The target is an iron-sulfur cluster assembly accessory protein from Spirulinaceae.

Target sequence: MVVLSTTAAREIRRLQSLRGQADSVLRLRVASGGCAAWHYVLEWVAAAAPDDCIYLSEGMQIVVDPGSDRHIQALRLDYAEDLMGGGFRFENPQATTTCSCGNSFSR

Starting nanobody, numbered sequentially along the chain: QVQLQESGGGLVQPGGSLRLSCAASGDISSIRFTGWYRQSPGKQRELVATINSKGYPAHVYSVKGRFTISRENAKNAWYLQMNSLKPEDTGVYYCHAVLYDYSQSWGQGTQVTVSS

Folding the sequences together gives this model.
């Protein structure tokens, strides 16, 4: 289950338009490494892969491979602006720790 | 604006097949992708399948291998072929479109009932 906050959806829509990704699908992936055991990767792809899990939140289609999906069963993606601009925040109930950047986690 | 009209629902026995159709009218060029949702009694509306403007489909796990979404650009229509139907597939099926401005359009729904 992947859910976008209203602010995250607005930023993702802005990026989709700005980068010419009108027909692309947003992929969320969990990869090993980073400042903790795992980190999140957001990328634009042309289509869902055959085995992808598919979510729709705020008019945005999000696809997740089966291996990544088990790490993010109740993930909420938020976006917050701060003094250094803005950044996405990954709120993952399955994470026991999250790196200060918010992009890495361990279980 | 885009208007959506479903057809093809009905009553079918377990193991049977149905084909749902959705016809679009209005500003067709504004459609980013289309799909089908369903709503079982007492449950929330859930995604079933999507297909983008280039014909790339995606299906949720519970219907994969049984349902196939397809698109016929010449008729501004898309279809949901439903095979090997189960009682848990019973519900109202809604045609859905997401436009390039991220607004959404919905059909009025067509009932699918899978029962012996």
């Amino acid at each position: 289950m992947v859910v976008l906050s209203t602010t995250a959806a607005r930023e993702i829509r802005r990026l989709q338009s700005l980068r010419g990704q009108a027909d692309s699908v947003l992929r969320l992936r969990v990869a090993s490494g980073g400042c903790a055991a795992w980190h999140y990767v957001l990328e634009w792809v042309a289509a869902a892969a055959p085995d992808d899990c598919i979510y729709l939140s705020e008019g945005m289609q999000i696809v997740v491979d089966p291996g990544s999906d088990r790490h993010i069963q109740a993930l909420r993606l938020d976006y917050a602006e701060d003094l250094m601009g803005g950044g996405f925040r990954f709120e993952n109930p399955q994470a026991t720790t999250t790196c200060s950047c918010g992009n890495s986690f361990s279980r | 604006q885009v208007q959506l009209q479903e057809s093809g629902g009905g009553l079918v026995q377990p193991g049977g097949s149905l084909r749902l159709s959705c016809a679009a009218s209005g500003d067709i060029s504004s459609i980013r992708f289309t799909g089908w949702y369903r709503q079982s009694p007492g449950k929330q509306r859930e995604l079933v399948a999507t297909i983008n403007s280039k014909g790339y489909p995606a299906h949720v796990y519970s219907v994969k291998g049984r349902f196939t979404i397809s698109r016929e650009n010449a008729k501004n229509a898309w279809y949901l072929q439903m095979n090997s139907l189960k009682p848990e597939d019973t519900g109202v099926y809604y045609c859905h479109a997401v436009l390039y401005d991220y607004s959404q359009s919905w059909g009025q729904g067509t009932q699918v009932t899978v029962s012996s």

All structures and binding changes described here are computed predictions, not experimental observations.

## Variant 1: position 102

What is the expected effect on binding of Y to W at position 102?

Result: Likely much impaired. In CDR3 of the starting design, Y102 rests against target R13, Q16 and M60 and hydrogen-bonds to Q16. Tryptophan has a larger ring system and no hydroxyl, but this variant cannot be placed reliably on the target, so the cause is unclear. The starting sequence remains the working design.

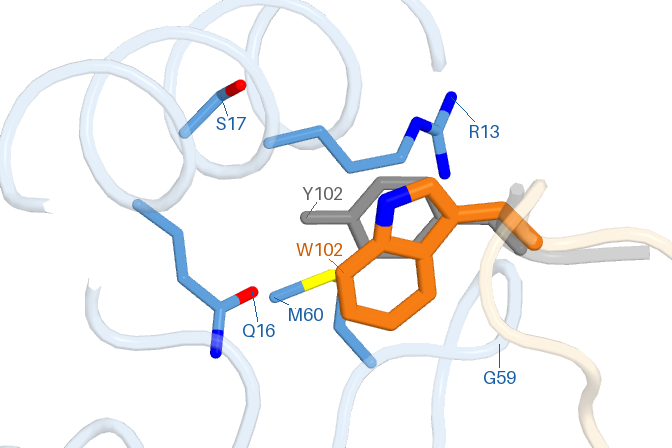
Y to W at position 102 near target R13, Q16 and M60, with the old side chain gray, the new one orange and target residues blue. Throughout, dashed lines are the polar contacts of just the one model drawn; the text counts only contacts that most of the models share.

## Variant 2: position 33

Is F to S at position 33 deleterious to binding?

Result: Yes, it is predicted to be severely so. The binder's F33, in CDR1, lies against target strand residues L56 and Q61. The variant has no dependable bound structure, but small, polar serine plausibly leaves the target's leucine without a hydrophobic partner. F33 stays.

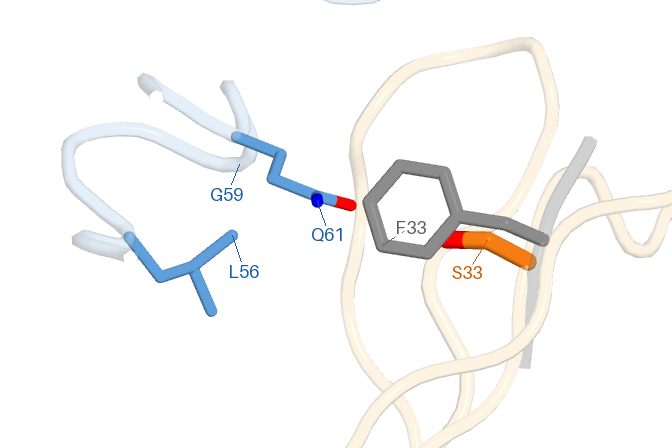
F to S at position 33, beside target L56, G59 and Q61.

## Variant 3: positions 56 and 100

How would you describe the impact of Y to A at position 56 with Y to Q at position 100?

Result: Negative, according to the prediction. Both binder tyrosines meet target loops: Y56 in CDR2 contacts A47, while Y100 in CDR3 covers A22 and D23 and hydrogen-bonds to D23. Losing two rings probably costs contact surface, though the variant's placement is uncertain and neither replacement can be singled out. Both tyrosines stay.

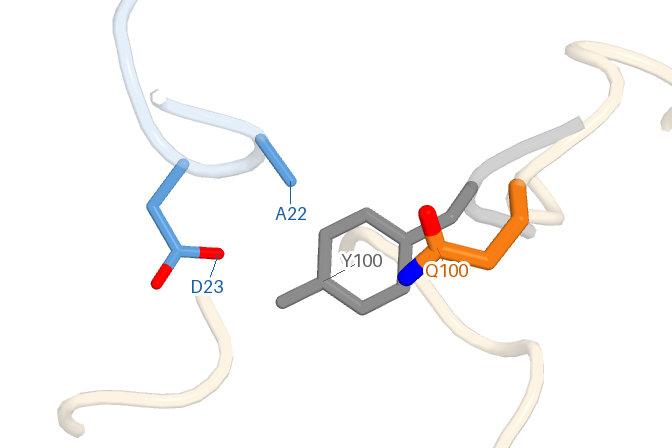
Y to Q at position 100, beside target A22 and D23.

## Variant 4: position 102

In which direction does Y to Q at position 102 push binding?

Result: Steeply downward in the model, with no clear binding geometry. Glutamine can form hydrogen bonds, but lacks the broad face that the binder's Y102 lays against target R13, Q16 and M60. Polarity alone seems insufficient here, and the working design is unchanged.

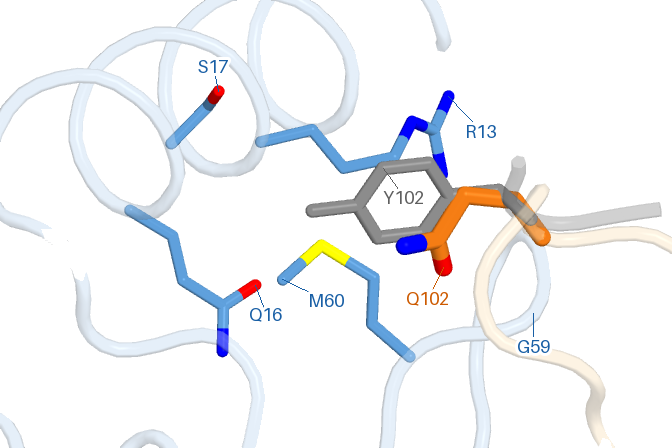
Y to Q at position 102, near target R13, Q16 and M60.

## Variant 5: positions 100 and 102

Does Y to F at position 100 with Y to N at position 102 make the binder stick better?

Result: No, predicted binding is far worse, and no convincing complex emerges. Phenylalanine lacks the hydroxyl available for bonding to target D23, and asparagine removes the ring beside the target's helix. The latter echoes variant 4, so this pair cannot show whether the hydroxyl at 100 matters. Neither replacement is kept.

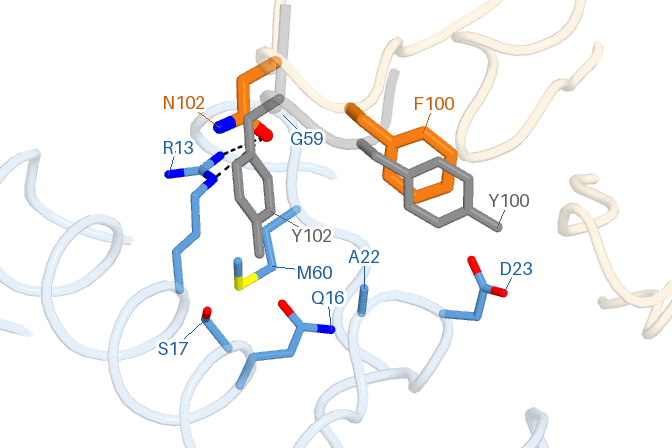
Y to F at position 100 and Y to N at position 102, with target R13, Q16, A22, D23 and M60.

## Variant 6: positions 33 and 102

What binding outcome is expected from F to L at position 33 with Y to W at position 102?

Result: Likely improved. The binder's L33 only grazes target L56 and Q61, where phenylalanine sat firmly. W102 gives up the hydrogen bond to target Q16 but lies against R13, Q16, M60 and now G59. Elsewhere, binder L47 gains contact with target Y55, and binder S53 hydrogen-bonds to target D23.

Tryptophan alone fares badly in variant 1, so its value depends on position 33. Perhaps the smaller leucine lets the binder settle in a way that accommodates it, although leucine alone is untested. Both replacements enter the working design.

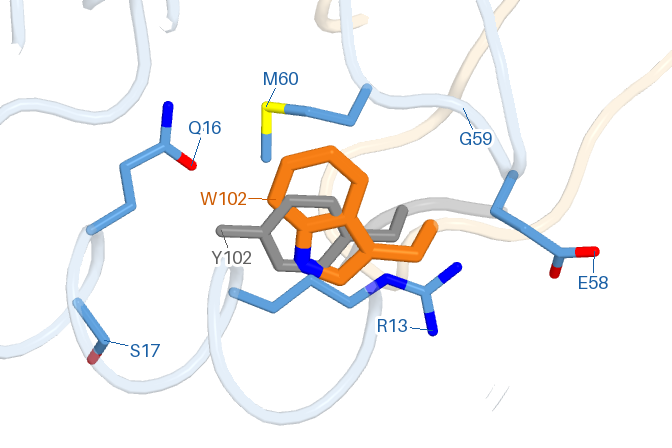
Y to W at position 102, among target R13, Q16, G59 and M60.

## Variant 7: positions 32, 33 and 56

Are R to G at position 32, L to Y at position 33 and Y to R at position 56 together deleterious?

Result: Yes, heavily so in the prediction, which finds no settled arrangement. Glycine removes the binder's R32 side chain, a hydrogen-bonding partner for target Q16 and the A22 backbone. Tyrosine returns bulk to position 33, and arginine brings charge beside target A47. Any of these could contribute, and none is kept.

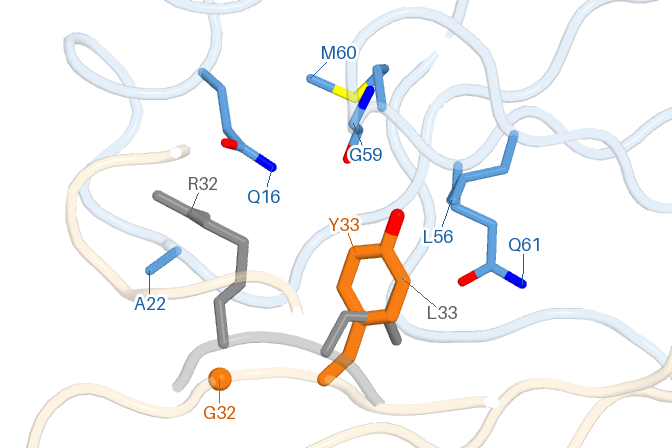
R to G at position 32 and L to Y at position 33, overlaid on the earlier pose near target Q16, A22, L56 and Q61.

## Variant 8: positions 50 and 52

What impact would T to R at position 50 with N to D at position 52 have?

Result: Strongly negative, the model suggests. In CDR2, binder T50 hydrogen-bonds to target Q61, and binder N52 brushes target D23 and A46. Arginine may be too long for the first site, and aspartate may repel D23. Without a trustworthy complex, these remain guesses. The working design stands.

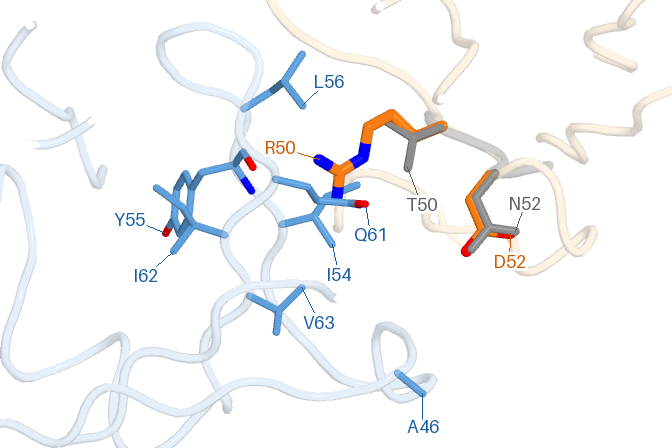
T to R at position 50 and N to D at position 52, overlaid on the earlier pose near target A46, L56 and Q61.

## Variant 9: positions 32, 53 and 56

Which way do R to P at position 32, S to P at position 53 and Y to D at position 56 push binding?

Result: Far downward, as computed, and the contacts are unresolved. Proline cannot donate the hydrogen bonds that binder R32 makes to target Q16 and A22, or that binder S53 makes to target D23, and it may distort both loops. Aspartate also removes the ring against target A47. The blame cannot be divided, and all three are dropped.

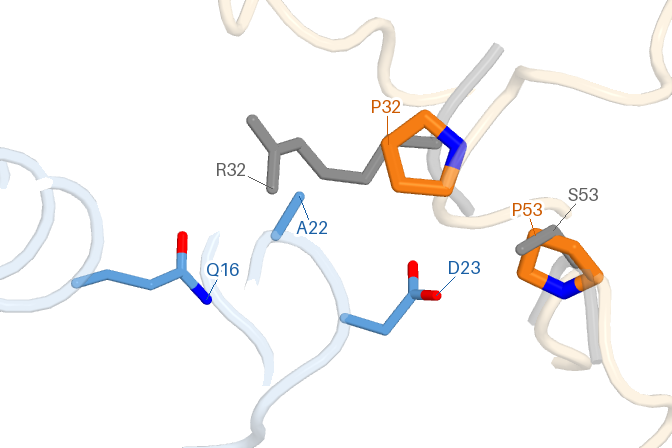
R to P at position 32 and S to P at position 53, overlaid on the earlier pose near target Q16, A22 and D23.

## Variant 10: position 52

Does N to T at position 52 help the binder hold the target?

Result: Yes, it improves predicted binding. The binder's residue 52 trades faint contact with target D23 and A46 for faint contact with V25. More happens around it: binder L33, T50 and K54 settle against target L56, Q61 and D23, respectively. Meanwhile, binder R32 loses its bond to target Q16, and binder Y37 loses contact with target L56.

The compact, branched threonine probably helps indirectly, by adjusting how its neighbours sit. T52 joins the working design.

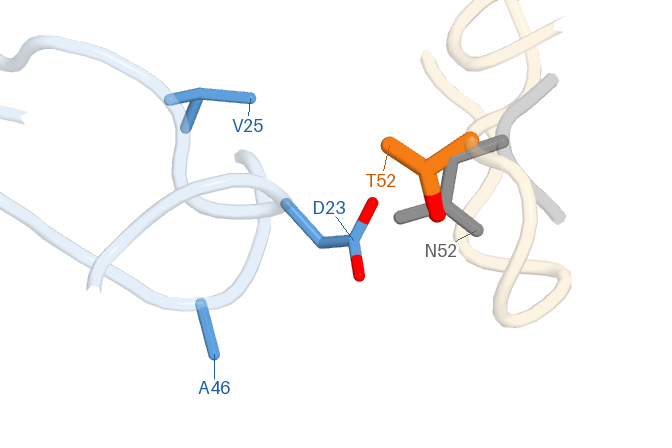
N to T at position 52, near target D23, V25 and A46.

## Variant 11: position 50

How is T to N at position 50 expected to compare with the working design?

Result: Likely far weaker, with no reliable docking arrangement. The binder's T50 both hydrogen-bonds to target Q61 and fits against it. Asparagine is also polar, but places its bonding groups farther out and lacks threonine's methyl branch, which suggests that exact shape matters. T50 stays.

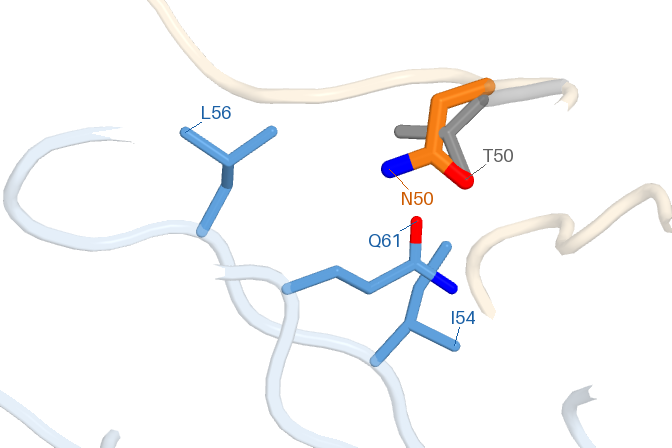
T to N at position 50, overlaid on the earlier pose near target I54, L56 and Q61.

## Variant 12: positions 33 and 54

Is L to R at position 33 with K to R at position 54 harmful to binding?

Result: Yes, the predicted harm is large, and the binder's position becomes uncertain. The replacement at 54 preserves a positive charge beside target D23, whereas that at 33 puts a charge against hydrophobic target L56. Chemistry makes the latter more suspect, but neither is tested alone. Both are discarded.

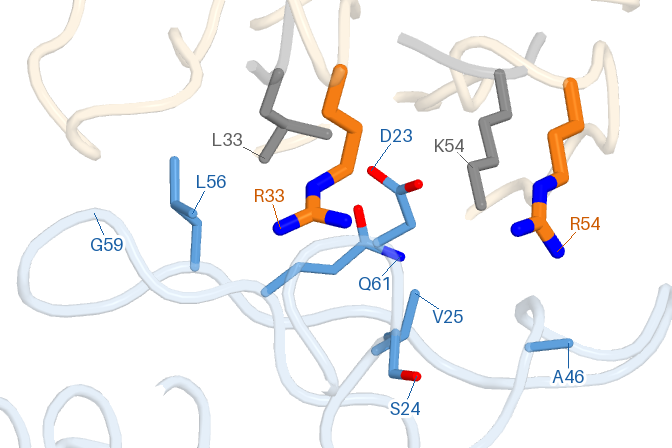
L to R at position 33 and K to R at position 54, with target D23, L56 and Q61.

## Variant 13: positions 28, 30 and 32

How would you rate I to V at position 28, S to G at position 30 and R to K at position 32 together?

Result: Positive, most likely, in the model. Binder positions 28 and 30 make no lasting target contact before or after. K32 gives up arginine's hydrogen bond to the target's A22 backbone and only skims Q16, A22 and D23. Elsewhere, binder Y56 gains contact with target A46, and binder Y100 with target D23.

A reshaped CDR1 may let the tyrosines sit closer, but the contacts do not reveal which replacement helps. All three are carried forward.

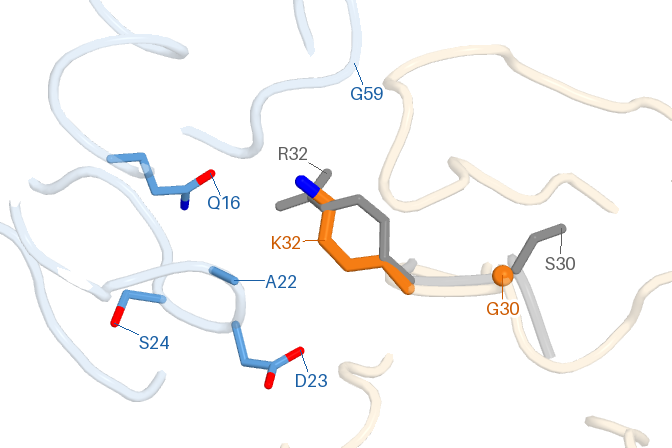
S to G at position 30 and R to K at position 32, near target Q16, A22 and D23.

## Variant 14: position 50

Where does T to L at position 50 send binding?

Result: Sharply downward, by prediction, leaving no well-defined complex. Leucine is bulkier and cannot reproduce the hydrogen bond from binder T50 to target Q61. Taken with variant 11, this suggests that the site needs small size and a well-placed hydroxyl. T50 is retained.

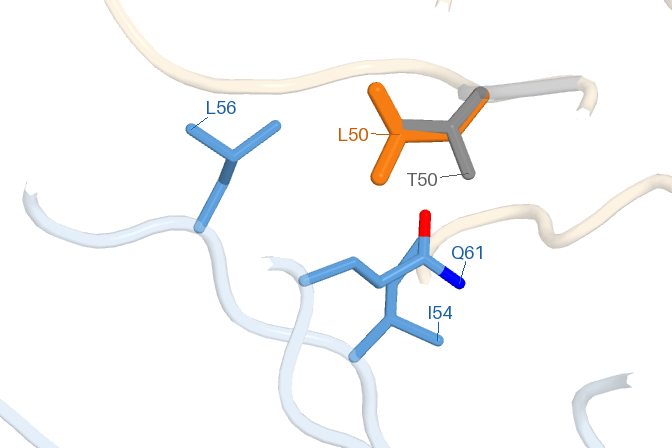
T to L at position 50, overlaid on the earlier pose near target I54, L56 and Q61.

## Variant 15: positions 33 and 56

Does L to F at position 33 with Y to V at position 56 tighten binding?

Result: No, binding is expected to be much worse, and the model cannot seat the variant convincingly. Binder L33 lightly meets target L56, G59 and Q61, and phenylalanine recreates the F33 and W102 pairing of variant 1. Valine also removes the ring covering target A46 and A47. Either could be responsible, and neither is adopted.

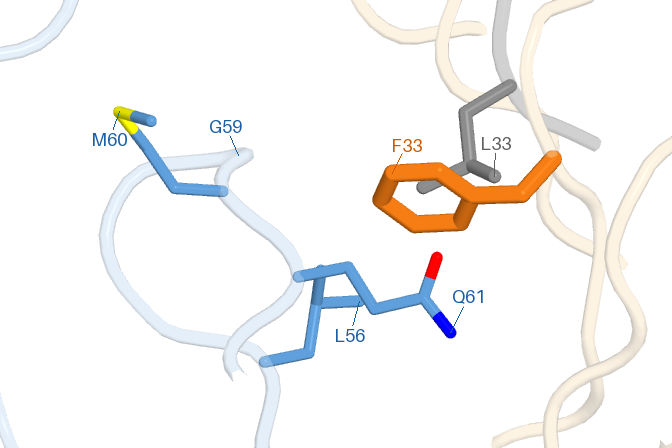
L to F at position 33, near target L56, G59 and Q61.

## Variant 16: positions 52 and 56

What outcome is expected from T to S at position 52 with Y to I at position 56?

Result: Likely greatly impaired. The binder's S52 loses threonine's light touch on target V25, and its I56 reaches target A47 but no longer A46. Binder T50 loses its close fit against target Q61, and binder H96 its contact with target L56.

New contacts, from binder L33 to target Q61 and binder Y37 to target L56, apparently do not compensate. Both smaller side chains may loosen CDR2's fit, so T52 and Y56 stay.

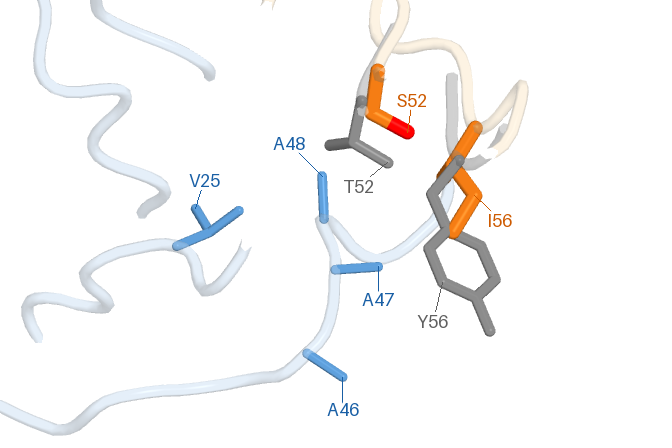
T to S at position 52 and Y to I at position 56, near target V25, A46 and A47.

## Variant 17: positions 32, 33 and 52

Do K to N at position 32, L to F at position 33 and T to N at position 52 together damage binding?

Result: Yes, the computed loss is large, and no credible complex forms. Asparagine at 32 removes a positive charge near target D23. The other replacements restore the F33 and W102 pairing and undo variant 10, giving up the touch on target V25. Their separate effects are unknown, and none is kept.

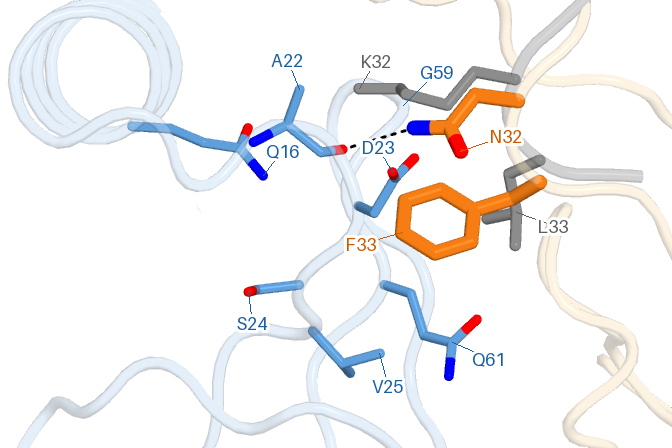
K to N at position 32 and L to F at position 33, with target Q16, A22, D23 and Q61.

## Variant 18: position 58

What is the impact of A to M at position 58?

Result: Very negative in the prediction. The binder's A58, in CDR2, sits against target strand residue I54. Methionine is also hydrophobic but much longer, so crowding is a reasonable inference, though no dependable structure confirms it. A58 stays.

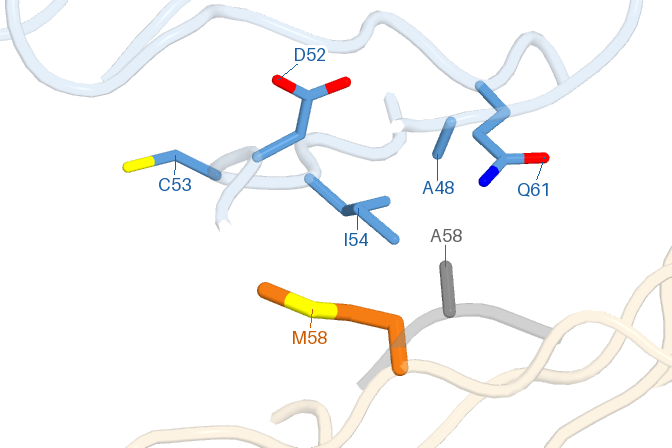
A to M at position 58, near target D52, I54 and Q61.

## The final design and what the target favors

The best design overall is variant 13, predicted to bind far better than the start, with a confidently modelled interface. It differs from the start by carrying V28, G30, K32, L33, T52 and W102.

Final sequence: QVQLQESGGGLVQPGGSLRLSCAASGDVSGIKLTGWYRQSPGKQRELVATITSKGYPAHVYSVKGRFTISRENAKNAWYLQMNSLKPEDTGVYYCHAVLYDWSQSWGQGTQVTVSS

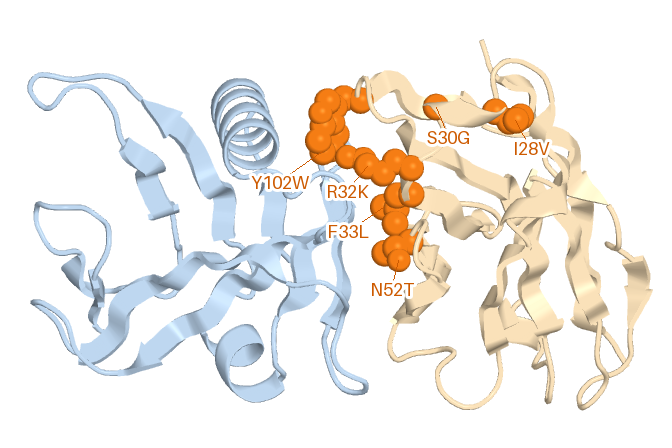
The final complex, with the target pale blue, the binder pale orange and side chains that differ from the start as orange spheres.

The predictions favor three binder aromatics. W102 covers target R13, Q16, G59 and M60, Y100 covers A22 and hydrogen-bonds to D23, and Y56 lies across A46 and A47. Tryptophan at 102 is favored only alongside leucine at 33, and the evidence for the two tyrosines comes from combined replacements.

Against the target's strands, the predictions favor compact binder side chains: T50 bonding to Q61, A58 against I54 and T52 near V25. Binder S53 adds a hydrogen bond to target D23. Further contacts, never varied here, run from binder L47 and V60 to target I54, from H96 to L56, from V98 to G59, and from K64 to the backbone of P50 and D52.

The predictions argue against enlarging binder positions 50 or 58, removing the rings at 56, 100 or 102, and putting a small polar or charged residue at 33, or an aromatic one there alongside W102.